# Minibinder against an HU domain-containing protein: substitution notes

Target, HU domain-containing protein from Eubacteriales: MKKEQSVENIGKRVGMQEIFTKIEKQSGYHSSELAGIWELMKQEMINCFQAGKSVDFGEDFGCMKTSLFIPADKFRTKKCTRLQVRFKAGFKLKKLLEIE

Starting binder, 77 residues: MSKKKLKSLDDFLNAFKNSLEDYVRSKSGDKDITVDATLEEDDDDGTFEITMDIESKPVDPDLVAEAFFFFFLKYLS

Predicted structure:
Amino acid sequence: MKKEQSVENIGKRVGMQEIFTKIEKQSGYHSSELAGIWELMKQEMINCFQAGKSVDFGEDFGCMKTSLFIPADKFRTKKCTRLQVRFKAGFKLKKLLEIE
Amino acid sequence: MSKKKLKSLDDFLNAFKNSLEDYVRSKSGDKDITVDATLEEDDDDGTFEITMDIESKPVDPDLVAEAFFFFFLKYLS
């Protein structure tokens, strides 16, 4: 009856293979098919990010955008490229995170 | 600023930052990768926005997207 790992497991890594295995048990899709679909989805998301577009995962989750830039702050940073990720959480996700 | 509200958001932001940093370091093999994270609330629609700056030589954006999904799936599952 111990099912208290979800929130307390912040910082613990879950691999995509484990996720695919759970979905396979619930749906009957083979995990290899799910892996292939995931790679295609990543490719399209990367294309969107490289074009400066946002990826909307639905109002229950949120919207993500990435960009590359070189910081102008020459006091601290050596001129290295930085990846900026912006994620705007949807309404339902905020409630699931119990943020007031 | 509400202490409970800020603590809850700070806890989430720090956990997410550390998880993303560990994941990207593990996948790239670059221990010098750092992640700076900030959070802004949008009072108009009750949402919030996280901005993460990853300081490294080229980090593959699909690694970041993958890590982002894994963190949320783990956190919410």

All binding effects and structures described here are computed predictions; none has been measured.

## G46E, F48M and D62S

Introducing G46E, F48M and D62S into the binder lowers its predicted affinity for the target, so the starting design remains the current lead. G46 and F48 sit in the binder's second strand and D62 in its third helix. G46E adds a negative charge, F48M replaces an aromatic ring with a flexible nonpolar chain, and D62S removes a negative charge. Neither the starting design nor this mutant has a reliable modelled pose, so there are no contacts to explain the drop, and the three effects cannot be separated.

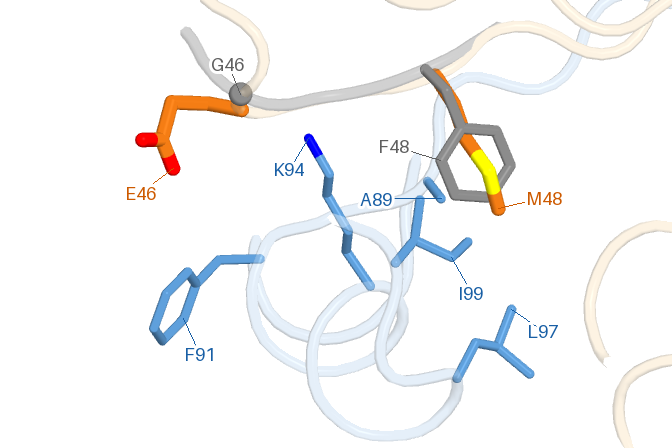
F48M and G46E in close-up, with the old side chains gray, the new ones orange and target residues A89, F91, K94, L97 and I99 blue. Here and below, any dashes link polar atoms that lie close in one sampled model; a bond that most other predictions lack is treated as absent in the text.

## K57P, F70L and L73Y

K57P, F70L and L73Y in the binder are together expected to raise affinity for the target, and this mutant becomes the current lead. It also has a pose clear enough to read. L70, in the binder's third helix, rests against V14, G15, M16 and I19 of the target. Y73, one turn further along, covers V14 and I19. P57, in the loop before the helix, has no lasting contact. The likely reason is that nonpolar and aromatic side chains suit this largely nonpolar patch, though the mutant does not show which substitution matters most.

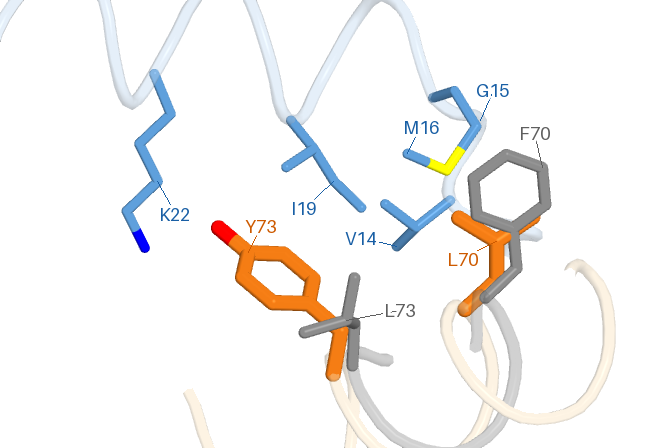
F70L and L73Y beside target residues V14, G15, M16, I19 and K22.

## D22L, D32G and L70F

With D22L, D32G and L70F, the modelled association of this binder with the target seems to deteriorate, and the current lead stays in place. Before the change, D22 in the binder's second helix lies near the target's R13, and D32 in a loop lies near K78, both only loosely. L70 has the fuller contact, with V14, G15, M16 and I19. The mutant loses its dependable pose, so its new contacts cannot be read. Two acidic residues near basic target residues disappear, and a bulkier ring replaces leucine. Either change could plausibly hurt, and the mutant does not tell them apart.

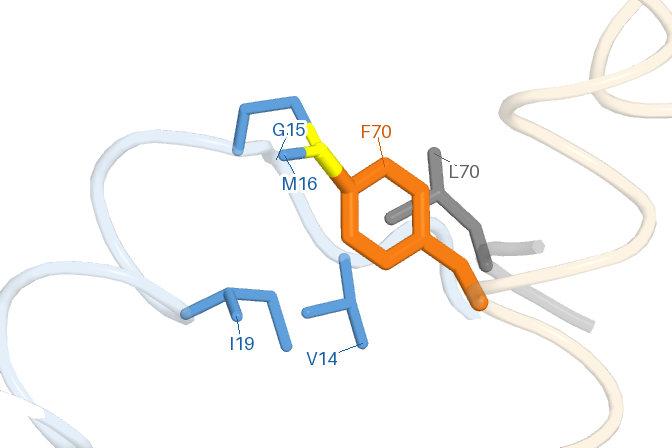
L70F beside target residues V14, G15, M16 and I19.

## P61Q and A65L

Predicted affinity for the P61Q and A65L variant goes up, and it becomes the current lead. Both positions are in the binder's third helix. P61 touches the target's F49 and T66, whereas Q61 lies against I46 and L83. A65 makes only slight contact with M45, F49 and M64, while L65 sits firmly against I46, F49 and M64. A larger nonpolar side chain probably covers this nonpolar surface better than alanine does, but Q61 may contribute too.

Nearby, the binder's P58 and V59 gain contacts with T81 and R82. In exchange, E55 loses a salt bridge with R82, D62 loses its contact with I46, and V64 loses its contact with V85.

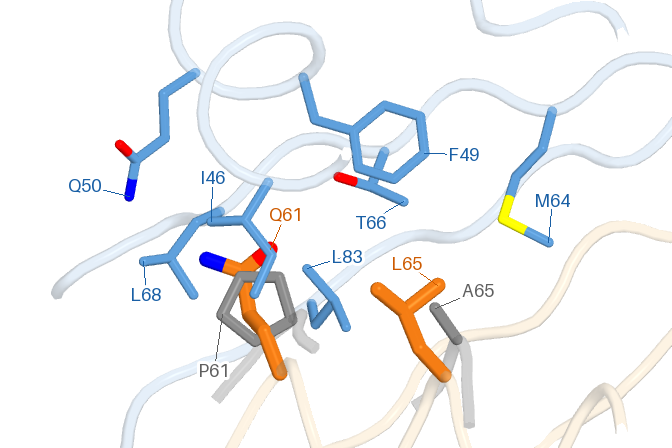
P61Q and A65L beside target residues I46, F49, Q50, M64, T66, L68 and L83.

## K5E

Introducing K5E into the binder keeps its predicted affinity for the target about the same, and the substitution is not carried forward. K5, in the binder's first helix, only grazes the target's E100, and E5 has no lasting contact at all. Reversing the charge probably matters little because the residue is hardly engaged to begin with. Elsewhere, the binder's K74 gains contact with V14, while P58 loses T81.

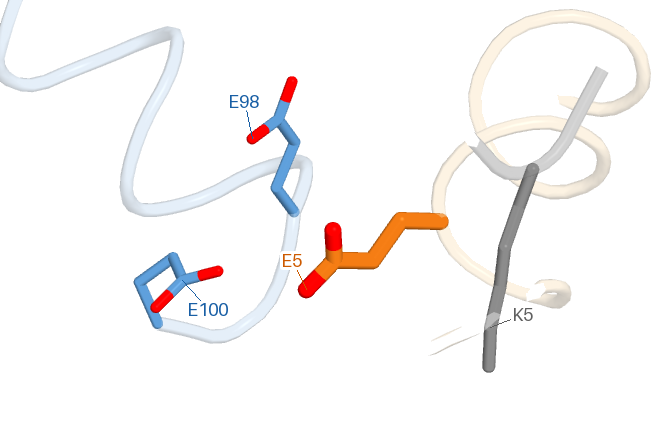
K5E beside target residues E98 and E100.

## F72M

F72M in the binder is expected to leave affinity for the target roughly intact, and the current lead keeps F72. This third-helix phenylalanine lies against the target's F61, L93 and L97. M72 keeps F61 and L93, and exchanges L97 for F87. Both side chains are nonpolar and sizeable, which may be why this greasy surface accepts either.

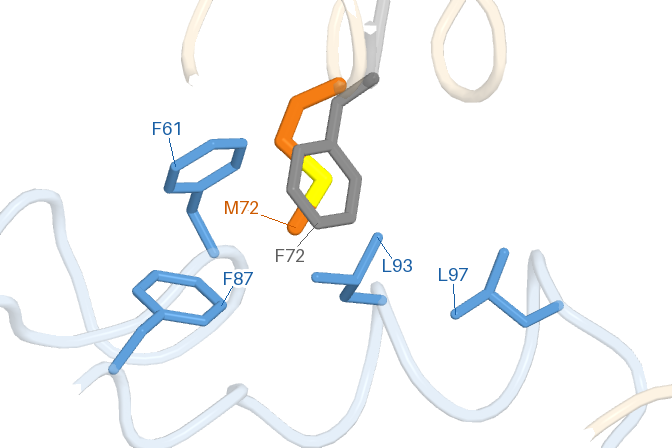
F72M beside target residues F61, F87, L93 and L97.

## K74N

With K74N, the modelled association of this binder with the target seems to improve, and the mutant becomes the current lead. K74, near the end of the binder's third helix, hovers by the target's K12. N74 instead settles against R13 and V14, and its side chain hydrogen-bonds to the backbone of V14. The gain probably reflects the removal of a positive charge from a basic corner of the target, along with the new hydrogen bond. The binder's L76 also gains contact with L97, while P58 loses T81.

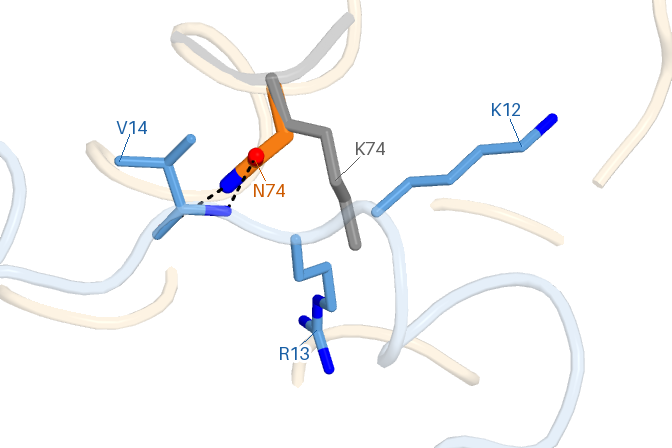
K74N beside target residues K12, R13 and V14.

## E55P, P57F and E66D

Predicted affinity for the E55P, P57F and E66D variant stays about the same, and none of the three is kept. At the end of the binder's second strand, E55 has light contact with the target's C80, T81 and R82, and P55 lies against R82. In the following loop, P57 touches K78 and C80, but F57 finds no stable partner.

In the third helix, E66 contacts M16 and W38, hydrogen-bonds to W38 and forms a salt bridge with K42, despite having the acidic E39 close by. D66 keeps the hydrogen bond and the salt bridge but gives up the contact with M16. The polar links that survive at position 66 may help the mutant hold level. Around T81, some of the bonds and contacts made by the binder's S56 and V59 are rearranged.

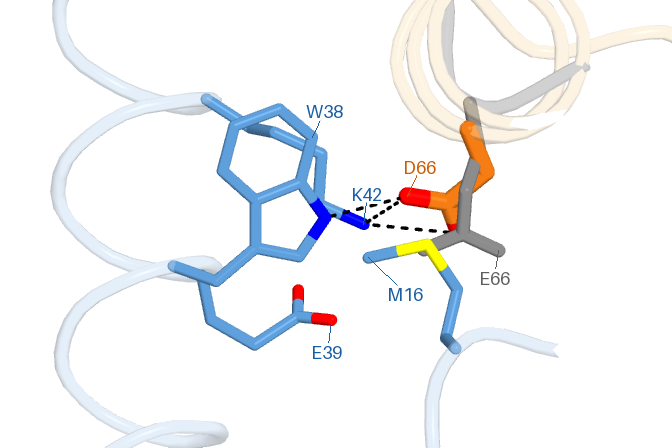
E66D, from the triple mutant, beside target residues M16, W38, E39 and K42.

## E66D alone

Introducing E66D into the binder by itself keeps its predicted affinity for the target about the same, and the current lead retains E66. D66 still touches M16, hydrogen-bonds to W38 and pairs with K42. It contacts W38 less broadly and K42 more. Aspartate carries the same charge on a shorter chain, which probably explains why the swap is tolerated. A backbone hydrogen bond from the binder's G46 to K94 is lost, without a visible penalty.

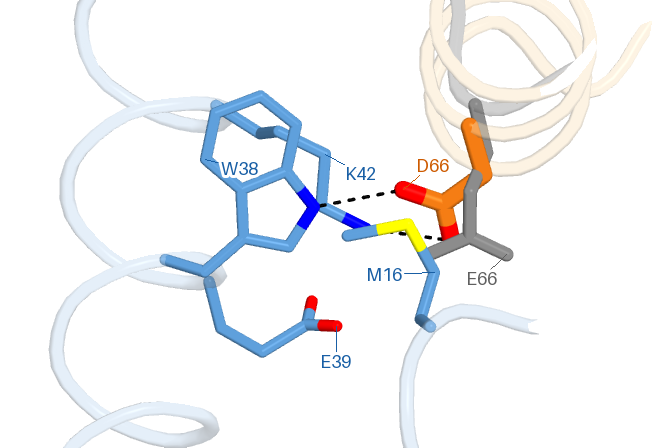
E66D as a single substitution beside target residues M16, W38, E39 and K42.

## K5E on the current lead

K5E in the binder is expected to leave affinity for the target much as it was, and it is again not adopted. On this background, neither K5 nor E5 holds a lasting contact with the target, which fits the small effect. The binder's E49 loses its salt bridge with R86, yet the prediction barely moves.

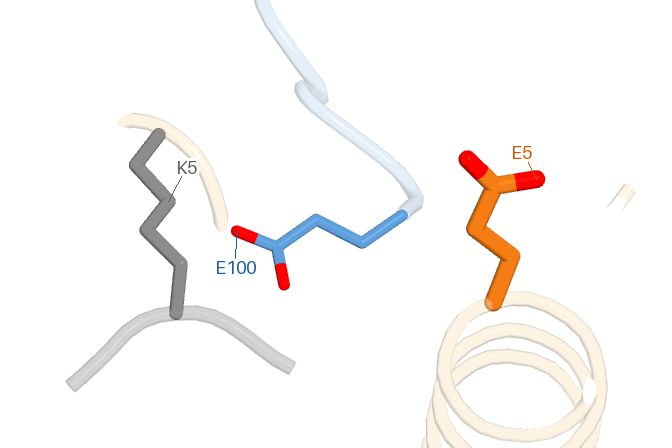
K5E beside target residue E100, with the old binder laid onto the new pose.

## D53A and V59I

With D53A and V59I, the modelled association of this binder with the target seems to deteriorate, and the current lead is unchanged. D53, in the binder's second strand, forms a salt bridge with the target's R82 and a hydrogen bond to Q84. A53 can do neither and only brushes R82 and L83. In the loop, I59 keeps V59's contacts with T81, R82 and L83 but loses the backbone hydrogen bond to T81. The missing acid is a likely cause, although the two substitutions are not tested separately.

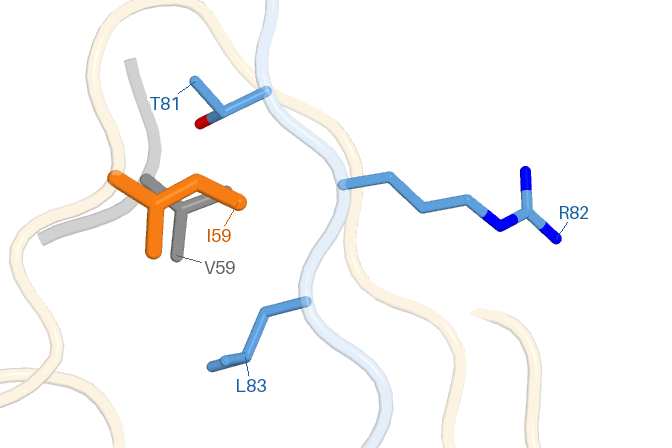
V59I beside target residues T81, R82 and L83.

## E49M

Predicted affinity for the E49M variant stays about the same, and E49 remains in the current lead. This second-strand glutamate forms a salt bridge with the target's R86. M49 gives that up and lies against R86, F87 and K88 instead. Nonpolar contact may make up for the lost charge pair.

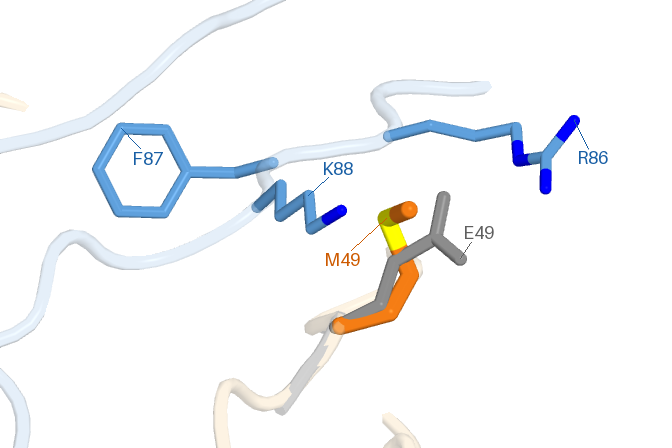
E49M beside target residues R86, F87 and K88.

## F68R

Introducing F68R into the binder sharply lowers its predicted affinity for the target, and the current lead keeps F68. In the middle of the third helix, F68 is surrounded by the target's F61, M64, V85 and F87. With R68, the model no longer settles on a trustworthy pose. A positive charge is probably a poor match for such a nonpolar site.

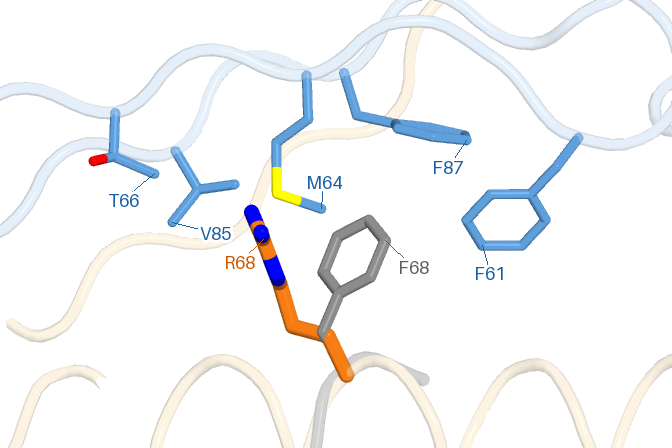
F68R, laid onto the earlier design's pose, beside target residues F61, M64, T66, V85 and F87.

## S19N

S19N in the binder is expected to lower affinity for the target, so S19 stays. In the second helix, S19 hydrogen-bonds to the target's R13, while N19 keeps only a loose contact with it. Loss of that bond is a plausible reason: asparagine is also polar, but it is larger and does not recover the interaction. The binder's L65 also trades I46 for K42, and E66 loses its contact with W38 beyond the hydrogen bond.

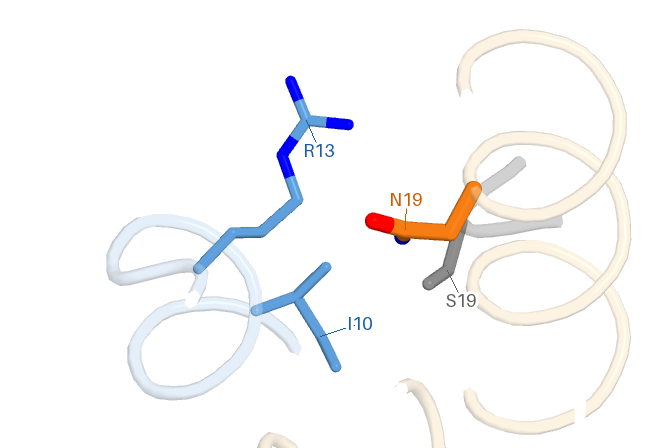
S19N beside target residues I10 and R13.

## F48S

With F48S, the modelled association of this binder with the target seems to deteriorate severely, and the current lead is retained. F48, in the second strand, pairs backbone to backbone with the target's A89, and its side chain covers A89, K94 and L97. S48 keeps the backbone pairing but loses the side-chain contacts. The binder's F12 also loses I99, and F72 and L76 both lose L97. A small polar side chain probably cannot replace the nonpolar cover that phenylalanine gives here.

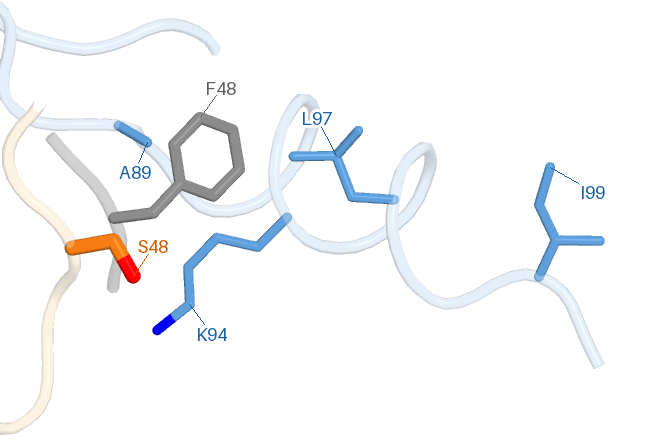
F48S beside target residues A89, K94, L97 and I99.

## F72Y

Predicted affinity for the F72Y variant goes down, and F72 remains. Y72 touches the target's F61, F87 and L93, the same residues M72 reached in the earlier F72M mutant, which held level. The contacts at this position therefore do not explain the drop. Tyrosine's polar hydroxyl in nonpolar surroundings is one possible cause. The binder's L9 and F12 also shift away from I99, and F48 loses its side-chain contact with A89.

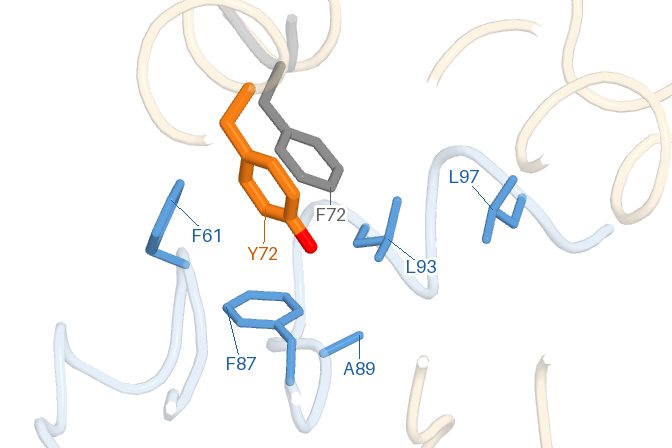
F72Y beside target residues F61, F87, A89, L93 and L97.

## M52L

Introducing M52L into the binder raises its predicted affinity for the target, and the mutant becomes the current lead. Position 52 is in the second strand, where both M52 and L52 pair backbone to backbone with the target's V85 and rest against its side chain. The listed contacts are the same before and after, so they do not explain the gain. The result shows only that leucine is favored over methionine here.

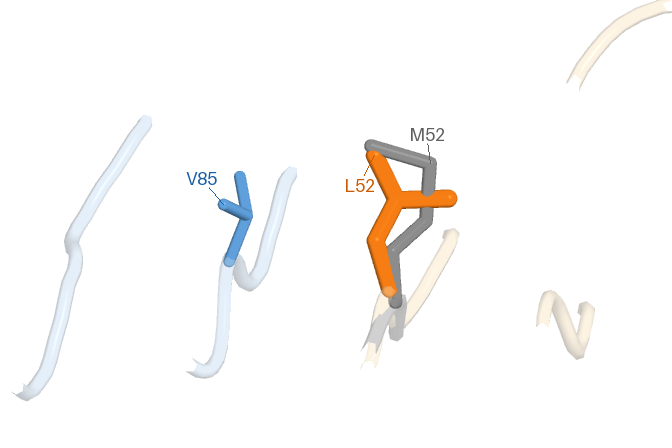
M52L beside target residue V85.

## K5E and F72M

K5E and F72M in the binder are together expected to lower affinity for the target, and neither is adopted. Position 5 has no stable contact before or after. M72 keeps F61 but loses L93 and L97, a poorer fit than F72M showed on the earlier lead. The binder's L9, P57 and F69 also lose contacts with I99, K78 and M45 respectively. Reduced nonpolar contact may be responsible, but F72M is not tested alone on this background.

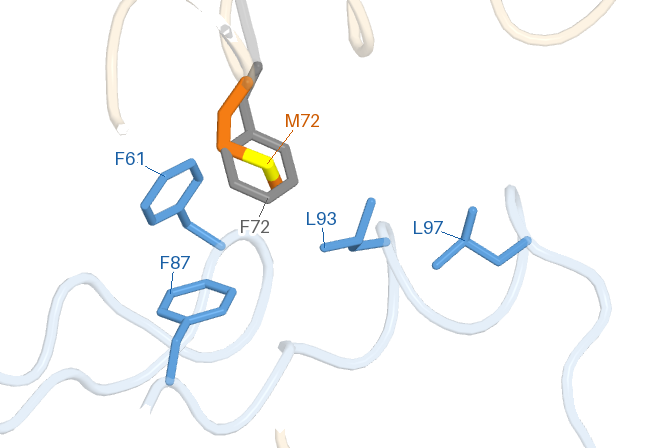
F72M, from the double mutant, beside target residues F61, F87, L93 and L97.

## G46D

With G46D, the modelled association of this binder with the target seems to hold at about the same level, and G46 is kept. G46, in the second strand, lies loosely beside the target's K94, and D46 forms a salt bridge with it. The extra pairing may add little because the binder's E41 already forms a salt bridge with K94.

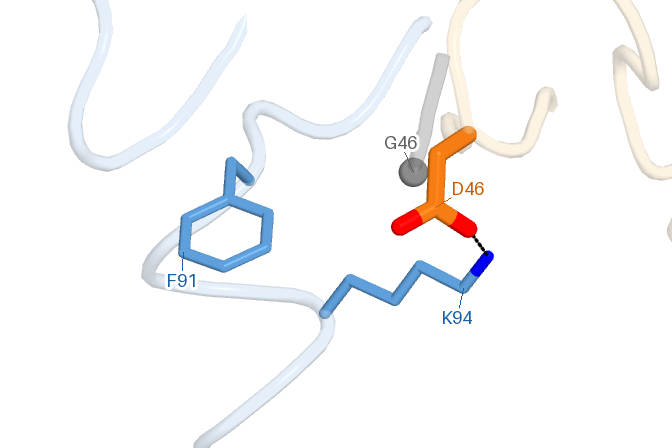
G46D beside target residues F91 and K94.

## The final design

The overall best is the M52L mutant, which also carries K57P, P61Q, A65L, F70L, L73Y and K74N. It is predicted to bind far better than the starting design, and its modelled interface is confident.

Final binder: MSKKKLKSLDDFLNAFKNSLEDYVRSKSGDKDITVDATLEEDDDDGTFEITLDIESPPVDQDLVLEAFFLFFYNYLS

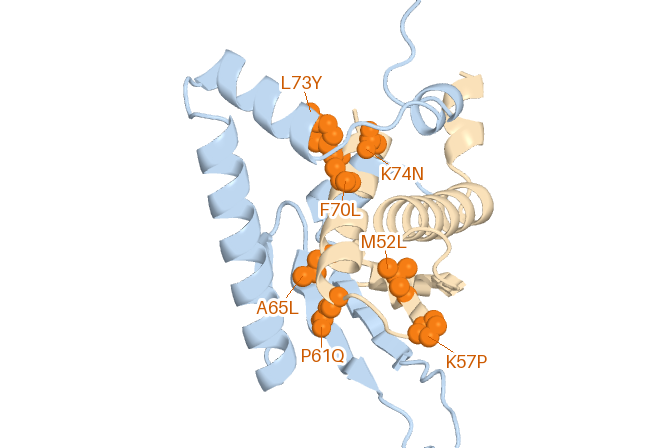
The whole final complex, with the target pale blue, the binder pale orange and the side chains that differ from the start shown as orange spheres.

## What this target wants from a binder

The predictions favor a nonpolar face on the binder's third helix. F68 is the clearest anchor: it meets F61, M64, V85 and F87, and arginine there is strongly disfavored. Position 72 favors phenylalanine. Methionine holds level on one background but appears in a weaker pair on a later one, and tyrosine is disfavored. Leucine at 65 and 70 and tyrosine at 73 belong to favored combinations, so their separate contributions remain uncertain.

The second strand pairs with the target's strand from T81 to A89. The predictions strongly favor a large nonpolar side chain over serine at 48, and leucine over methionine at 52. An acid at 53 suits R82 and Q84, though the evidence against alanine comes from a double mutant.

Around the target's basic K12 and R13, neutral polar residues do well: asparagine is favored over lysine at 74, and serine over asparagine at 19. At 66, either acid can pair with K42 and hydrogen-bond to W38.

Positions 5, 46 and 49 look more permissive, since the single substitutions K5E, G46D and E49M change little. An added salt bridge is therefore no guarantee of a gain. The predictions advise most strongly against putting charged or small polar side chains where the nonpolar anchors F68 and F48 sit.